Designing an antibody Fv against a Myxococcota SCP2 domain

A phenylalanine juts from a helix of the target, an SCP2 domain-containing protein from Myxococcota, and meets both chains of an antibody Fv. All structures here are computed, and each mutation's effect on binding is calculated from them rather than measured.

Target sequence: MPDPKTDFEKNLPEKISSDPDNAKSIDAVFLFKISGDEGGTWTVNCKDDPGVKEGESGDPDCTLELTSEDWQTISDNPSSAMQLYFQGKLKVSGDAMKATKLQQLLG

Starting Fv: VH: QVQLQQSGGGLVQPGGSMKIFCAASGFTEGILVYDWVRQSPEKGLEWVAEIQPGIMGTETYYAESVKGRFTITRDDSKSRMSLQMNSLRAEDTGIYYCSGREPESDYWGQGTTVTVSS VL: DIQLTQTPLSLPVSLGDQASISCRSSQSLVFDDGVTLFHWYLQKPGQSPKLLIYKVSNRASGVPDRFSGSGSGTDFTLKISSVEAEDLGVYFCSQTYDPWTFGGGTKLEIK

Here is the predicted structure of the unmutated complex.
Amino acid sequence: MPDPKTDFEKNLPEKISSDPDNAKSIDAVFLFKISGDEGGTWTVNCKDDPGVKEGESGDPDCTLELTSEDWQTISDNPSSAMQLYFQGKLKVSGDAMKATKLQQLLG
Amino acid sequence: QVQLQQSGGGLVQPGGSMKIFCAASGFTEGILVYDWVRQSPEKGLEWVAEIQPGIMGTETYYAESVKGRFTITRDDSKSRMSLQMNSLRAEDTGIYYCSGREPESDYWGQGTTVTVSS
Amino acid sequence: DIQLTQTPLSLPVSLGDQASISCRSSQSLVFDDGVTLFHWYLQKPGQSPKLLIYKVSNRASGVPDRFSGSGSGTDFTLKISSVEAEDLGVYFCSQTYDPWTFGGGTKLEIK
């Protein structure tokens, strides 16, 4: 089971570096704020400097806030994201349509 | 701020086809989900179709009463969505509303009348 | 599908009265996190529906505090503490689990 720290510090950087043009096609910078166990704050650049940085950096196009438990729920079943969004458990601010393109990276 | 402007509609014979449209303006980048909801004196408010983002593009959902006959589509670059209605029946008569939904708010168009009659 | 049954169908009032509208769900809407996707809408004459209360008890932006929602499980209530002329119209309950469904409506009208 992926935890947020492993995903943001290992899996996602590897995915981005293996195909930077796929990441750039998303054309957005995302700020993730994950609360709870193995949580943290990460910036995922899918625009001009593809990669993942710890902490808040740049001017994010979209900010996503959720718990580590809900991150795991989405990782196990990506279709759950829309329900969590309407429940207010996945908070998305900024350009929410850009966030839906993260599937091409996280999948 | 967010405004949904509807167009299309009118009179059509049973078995005919019609396309209706919904255009969003304002701060629309936060609206992921669009729906069509229709209203008639006989059935009140009745959800018809929904379009939302999905894994390999958009995902669409339809009420059983319209499945196979209606197709919802969206063009996010133009903040526009449409409903193609085929094989129309008298029971499809009503006022059709488009709706854009967010977790704490929603936006509704002004409604457009579709009349299916001989 | 989840069916919503509203009572009463018509609610005649005088301005200043308290009003109460009930909605019953055919299935319990209780889920693990306590968040219930149950909502109230107001449709004023000649207008489209407008979100009034979301997630049982949260007032939408611009909705006066004389409106309150409550309930859980299968039973939900909308209350208006002192009816004003702008409150007249048809109230619909709604749930946004799959598929989205609406109650039959309650017409709030002057006696």
């Amino acid at each position: 089971m992926p935890d947020p720290k492993t995903d943001f510090e290992k899996n996602l950087p590897e995915k981005i570096s293996s195909d930077p043009d796929n990441a750039k096609s998303i054309d957005a910078v995302f700020l993730f704020k994950i609360s709870g166990d193995e949580g943290g704050t990460w910036t995922v650049n899918c625009k001009d400097d593809p990669g993942v940085k710890e902490g808040e950096s740049g001017d994010p196009d979209c900010t996503l806030e959720l718990t580590s438990e809900d991150w795991q729920t989405i990782s196990d079943n990506p279709s759950s994201a829309m329900q969590l969004y309407f429940q207010g458990k996945l908070k998305v601010s900024g350009d929410a349509m850009k966030a839906t393109k993260l599937q091409q990276l996280l999948g | 701020q967010v405004q949904l402007q509807q167009s299309g509609g009118g009179l059509v014979q049973p078995g005919g086809s019609m396309k209706i449209f919904c255009a969003a303006s304002g701060f629309t980048e936060g609206i992921l989900v669009y729906d069509w909801v229709r209203q008639s004196p006989e059935k009140g408010l009745e959800w018809v179709a929904e379009i939302q983002p999905g894994i390999m593009g958009t995902e669409t959902y339809y009420a059983e009463s319209v499945k196979g006959r209606f197709t919802i589509t969206r063009d996010d670059s133009k903040s526009r969505m449409s409903l193609q209605m085929n094989s129309l029946r008298a029971e499809d008569t009503g006022i059709y509303y488009c709706s854009g939904r967010e977790p704490e708010s929603d936006y509704w168009g002004q409604g457009t009348t579709v009349t299916v009659s001989s | 599908d989840i069916q919503l049954t509203q009572t009463p169908l018509s609610l005649p009032v005088s301005l200043g009265d308290q009003a109460s509208i009930s909605c019953r769900s055919s299935q319990s809407l209780v889920f693990d996190d306590g968040v219930t996707l149950f909502h109230w809408y107001l449709q004023k004459p000649g207008q489209s529906p407008k979100l009034l209360i979301y997630k049982v008890s949260n007032r939408a932006s611009g909705v006066p505090d004389r409106f309150s929602g409550s309930g859980s499980g299968t039973d939900f209530t909308l209350k208006i503490s002192s009816v004003e002329a702008e409150d007249l119209g048809v109230y619909f309950c709604s749930q946004t689990y799959d598929p989205w469904t609406f109650g039959g409506g309650t017409k709030l009208e002057i006696k």

Residues are numbered sequentially along each chain, not by an antibody scheme. Antibody residues are marked heavy-chain or light-chain, and all others belong to the target.

That phenylalanine is F86. At the start, heavy-chain V33, R101 and P103 lie against it, while heavy-chain L32 and P53 cover a neighboring patch around M82, M97 and T100. The light chain also reaches Q87 and K89.

1. What does heavy-chain E29->P do in CDR-H1? It is predicted to be harmless but no help, so the starting design stays. The glutamate rests on D95 and shares a backbone hydrogen bond with A96, whereas proline only grazes G94 and A96. The pose shifts: heavy-chain I31 gains Y85 and A96 as heavy-chain L32 loses M82 and Y85, changes that may cancel out.

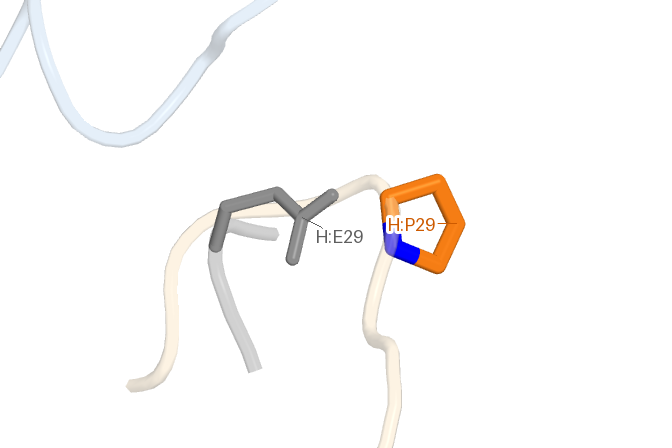
Heavy-chain E29->P, with the old binder laid onto the new pose, shows the old side chain in gray and the new in orange; target residues, blue in close-ups, are too distant to be drawn here. The close-ups each come from a single predicted structure, whose polar contacts are dashed; the description keeps to bonds found in a majority of the models.

2. Next door, how does heavy-chain G30->Y fare? It scores about level with the start and is not kept. A backbone hydrogen bond to Y85 gives way to tyrosine packing against G94, and heavy-chain P53 leaves M82. The ring seems only to replace what is lost.

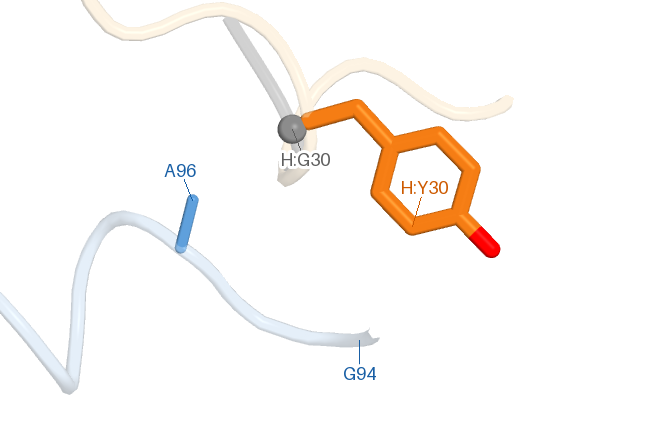
Heavy-chain G30->Y is shown with target G94 and A96.

3. What follows from light-chain K55->Y in CDR-L2? Predicted affinity decreases, and the lysine stays. Lysine donates a hydrogen bond to the backbone of F86. Tyrosine leans on Q87 instead, and heavy-chain R101 also loses F86, so a looser hold on that residue is a plausible cause.

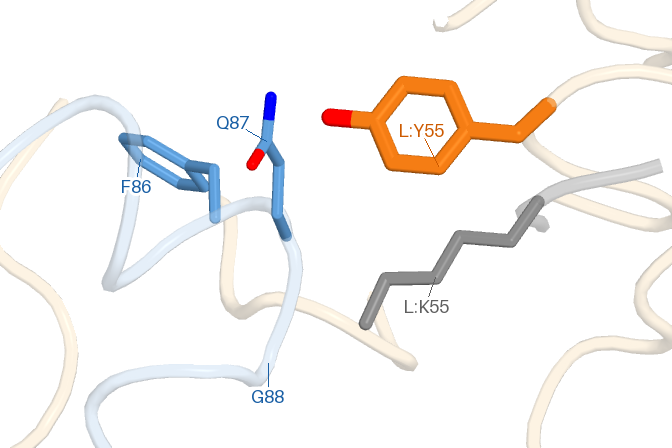
Light-chain K55->Y is shown with target F86, Q87 and G88.

4. How does CDR-H3 respond to heavy-chain P103->W? This candidate scores far below the start and is dropped. The compact proline sits against Y85 and F86, but with tryptophan the antibody cannot be placed reliably. The larger ring may not fit, or the loop may need proline's rigidity.

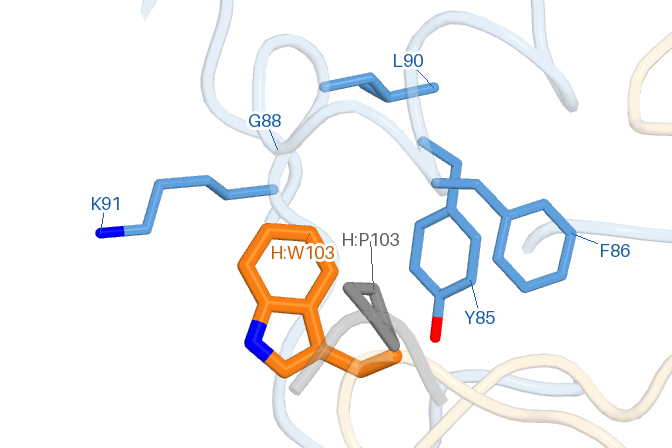
Heavy-chain P103->W is shown with target Y85, F86, G88, L90 and K91.

5. What about heavy-chain M56->R + light-chain D33->N, in CDR-H2 and CDR-L1? The pair is predicted to boost binding and becomes the best design so far. Neither side chain at heavy-chain 56 touches the target steadily at this stage. Light-chain N33 still lies against K89 but trades the aspartate's salt bridge for a hydrogen bond to Q87, a natural partner for a neutral amide. Light-chain K55 loses its bond to F86. These contacts do not clearly explain the gain, and neither mutation can be credited alone.

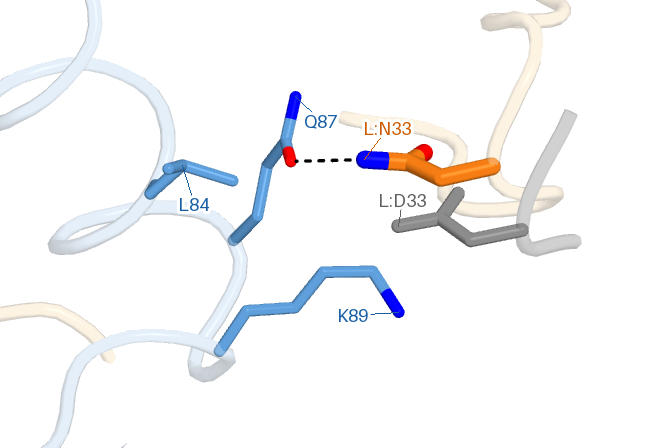
Light-chain D33->N is shown with target L84, Q87 and K89.

6. What happens with heavy-chain R101->S in CDR-H3? Predicted affinity decreases sharply from the best design so far, so arginine remains. Its long side chain lies against F86, and with serine no dependable pose emerges. Serine is probably too short to cover the ring, a reminder that arginine offers packing surface as well as charge.

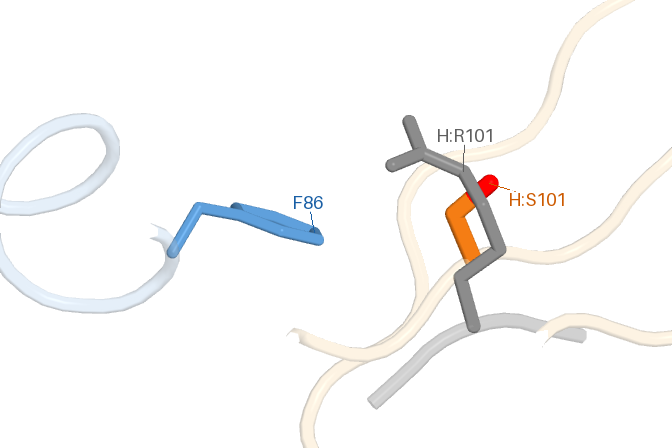
Heavy-chain R101->S is shown with target F86.

7. Where does heavy-chain I31->Y + light-chain N33->Y lead? It is strongly disfavored by the calculation and discarded. Beforehand, the CDR-H1 isoleucine merely brushes M97, while the CDR-L1 asparagine bonds to Q87 and touches K89. Afterward the binding mode is uncertain. Either bulky ring, or the removal of the amide, could be responsible.

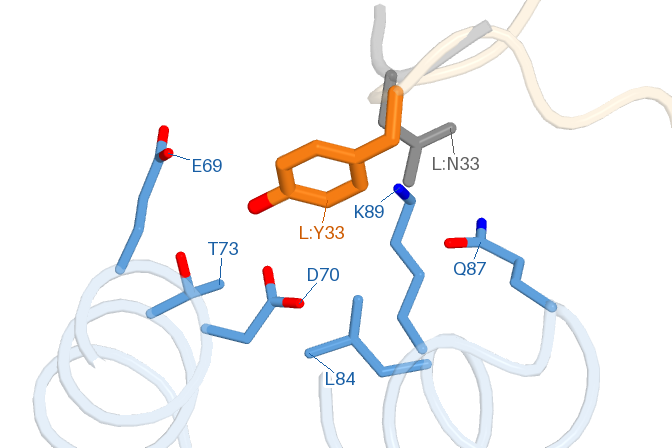
Light-chain N33->Y, laid onto the earlier design's pose, is shown with target residues including L84, Q87 and K89.

8. What does one extra carbon do in heavy-chain V33->I? It is predicted to diminish binding, so CDR-H1 keeps its valine. Isoleucine retains the contact with F86 and adds M82, but heavy-chain R101 comes off F86, as it does in candidate 3. A new contact can apparently cost a more valuable one nearby.

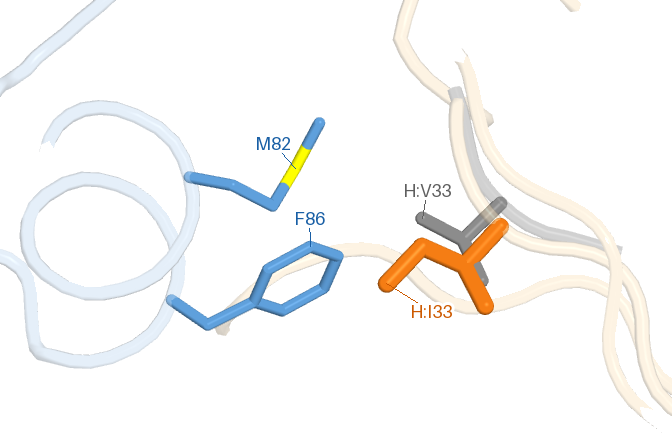
Heavy-chain V33->I is shown with target M82 and F86.

9. How does heavy-chain P53->Y + heavy-chain R101->V compare? It scores far below the best design so far and is set aside. The CDR-H2 proline covers M82, M97 and T100, and the arginine covers F86, but their replacements yield no trustworthy pose. Given candidate 6, losing arginine may be enough, which leaves the tyrosine's effect unknown.

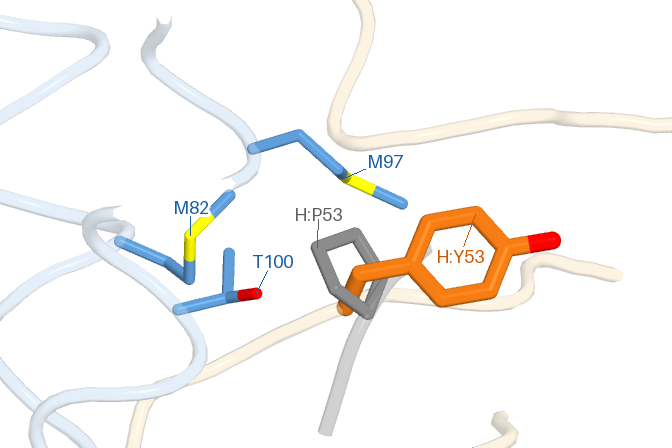
Heavy-chain P53->Y is shown with target M82, M97 and T100.

10. What comes of heavy-chain P53->M + light-chain F31->A? This pair is predicted to be very harmful and is not kept. It replaces both the proline on the methionine patch and a CDR-L1 ring lying against Q83 and Q87. The resulting complex is too uncertain to show which change matters more.

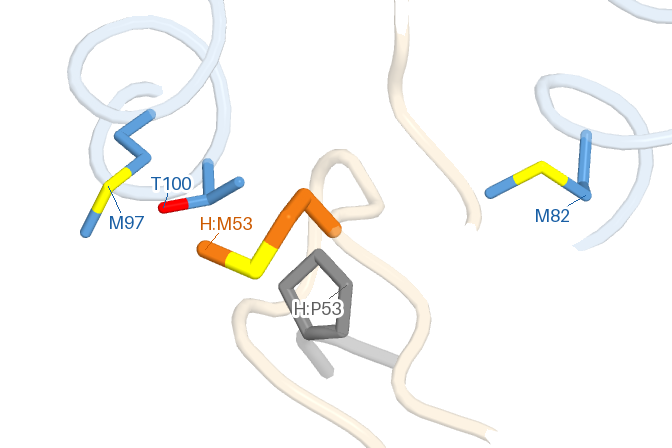
Heavy-chain P53->M is shown with target M82, M97 and T100.

11. How does heavy-chain P103->V turn out? The calculation disfavors it, and proline stays. Valine still touches Y85 and F86, but CDR-H1 changes: heavy-chain E29 gains G94 while losing its backbone bond to A96, and heavy-chain L32 loses T100. Together with the tryptophan result, this suggests that proline's shape helps seat the wider interface.

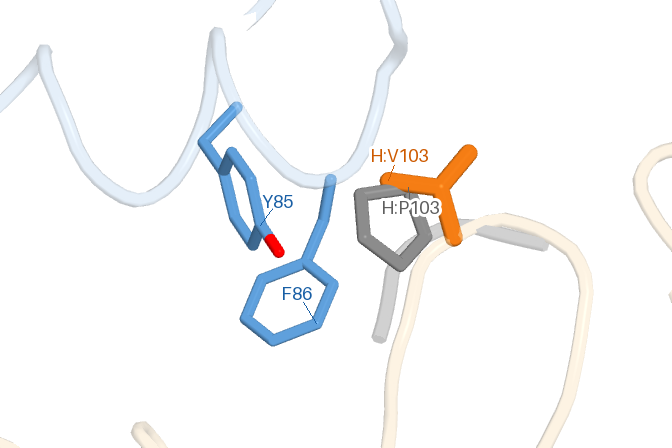
Heavy-chain P103->V is shown with target Y85 and F86.

12. What is the effect of heavy-chain P53->L? Predicted affinity increases, making this the best design so far. Where proline touches M82, M97 and T100, leucine touches only M97, but heavy-chain F27 now reaches G94 and heavy-chain D76 reaches M97. A nonpolar leucine suits methionine, and the gain may also come from letting nearby loops settle differently.

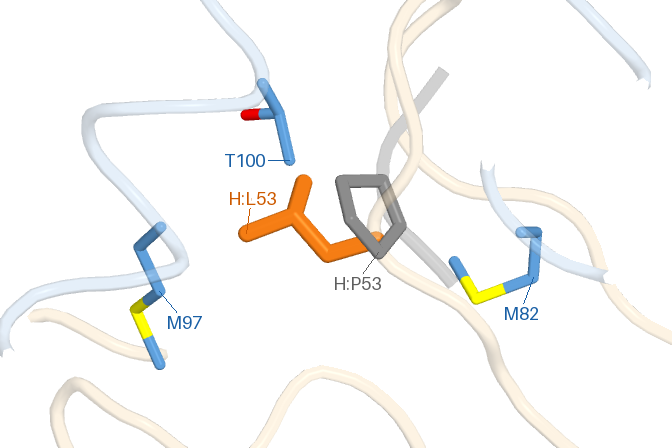
Heavy-chain P53->L is shown with target M82, M97 and T100.

13. What does moving the branch point do in heavy-chain L53->I? The isomer scores below the leucine design, which is retained. Isoleucine gives up M97 and only skims M82 and T100, and the contacts just gained by heavy-chain F27 and D76 disappear. Branching next to the backbone probably directs the same nonpolar bulk away from M97.

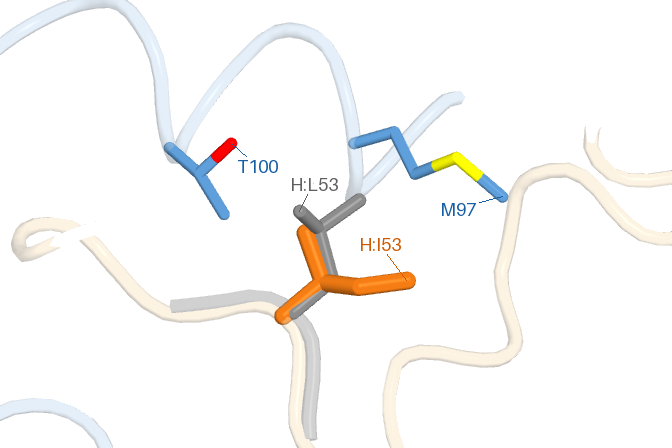
Heavy-chain L53->I is shown with target M97 and T100.

14. How does heavy-chain P103->I + light-chain F31->L fare? It is predicted to diminish binding greatly and is dropped. Isoleucine keeps the proline's contact with Y85 but loses F86, leucine touches G88 where the phenylalanine touched Q83, and heavy-chain L32 loses T100. The result fits the other replacements of this proline, though the light-chain mutation may share the blame.

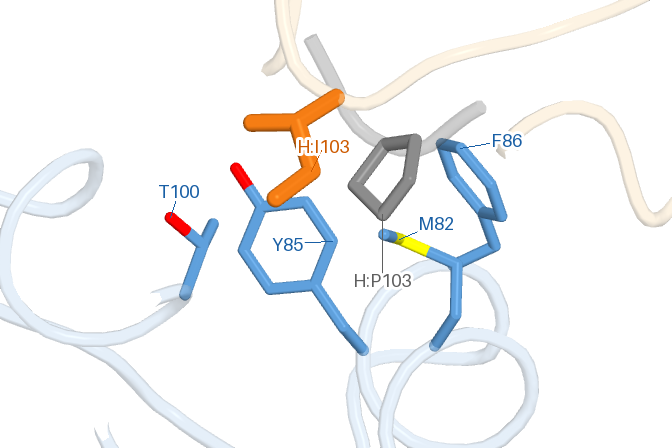
Heavy-chain P103->I, with the old binder laid onto the new pose, is shown with target M82, Y85, F86 and T100.

15. What does heavy-chain G57->I do in CDR-H2? It is predicted to be helpful and is carried forward. Glycine has no steady contact, whereas isoleucine rests on the nonpolar ring of P78. Heavy-chain L53 gains T100, the backbone of heavy-chain G54 bonds to Q103, and heavy-chain I55 meets L64. This closer fit of the loop seems to outweigh contacts lost by heavy-chain F27, L32 and D76.

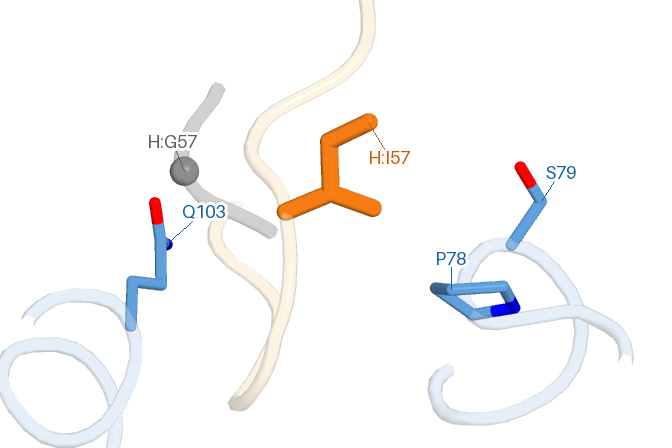
Heavy-chain G57->I, with the old binder laid onto the new pose, is shown with target P78, S79 and Q103.

Candidate 15 is the best design overall. It carries heavy-chain P53->L + heavy-chain M56->R + heavy-chain G57->I + light-chain D33->N, scores far above the start, and has a confidently predicted interface. Heavy-chain R56, initially without a steady partner, now lies against I74, S75, P78 and L106, with hydrogen bonds to S75 and the backbone of L106.

Final Fv: VH: QVQLQQSGGGLVQPGGSMKIFCAASGFTEGILVYDWVRQSPEKGLEWVAEIQLGIRITETYYAESVKGRFTITRDDSKSRMSLQMNSLRAEDTGIYYCSGREPESDYWGQGTTVTVSS VL: DIQLTQTPLSLPVSLGDQASISCRSSQSLVFDNGVTLFHWYLQKPGQSPKLLIYKVSNRASGVPDRFSGSGSGTDFTLKISSVEAEDLGVYFCSQTYDPWTFGGGTKLEIK

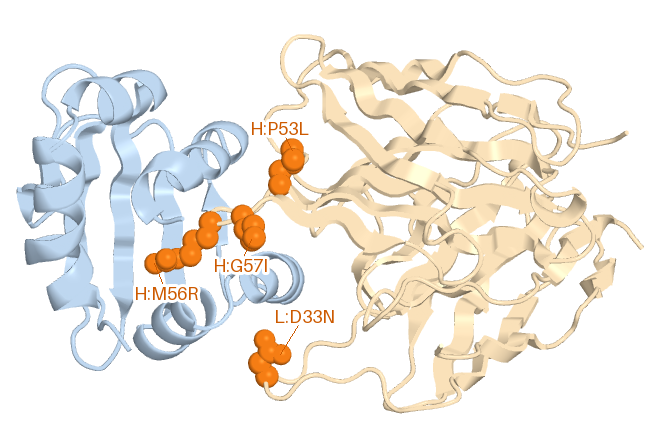
The final complex is shown with the target in pale blue, the binder in pale orange and the side chains that differ from the start as orange spheres.

So what does this target want from a binder? The predictions favor a close fit around F86 and Y85, with a long arginine at heavy-chain 101, a compact proline at heavy-chain 103 and a small valine at heavy-chain 33. At light-chain 55 they prefer lysine, which can bond to the F86 backbone, over tyrosine.

On the nonpolar surface nearby, heavy-chain L32 covers M82 and M97, and the predictions favor leucine at heavy-chain 53 against M97 and isoleucine at heavy-chain 57 against P78. Arginine at heavy-chain 56 and asparagine at light-chain 33 are supported only as a pair. Keeping light-chain F31 looks prudent, although it is never changed alone.

The predictions argue against shortening heavy-chain R101, replacing heavy-chain P103 or adding bulk beside F86. No candidate with a new aromatic ring comes out ahead, and even leucine and isoleucine differ at heavy-chain 53, so shape appears to count for more here than size.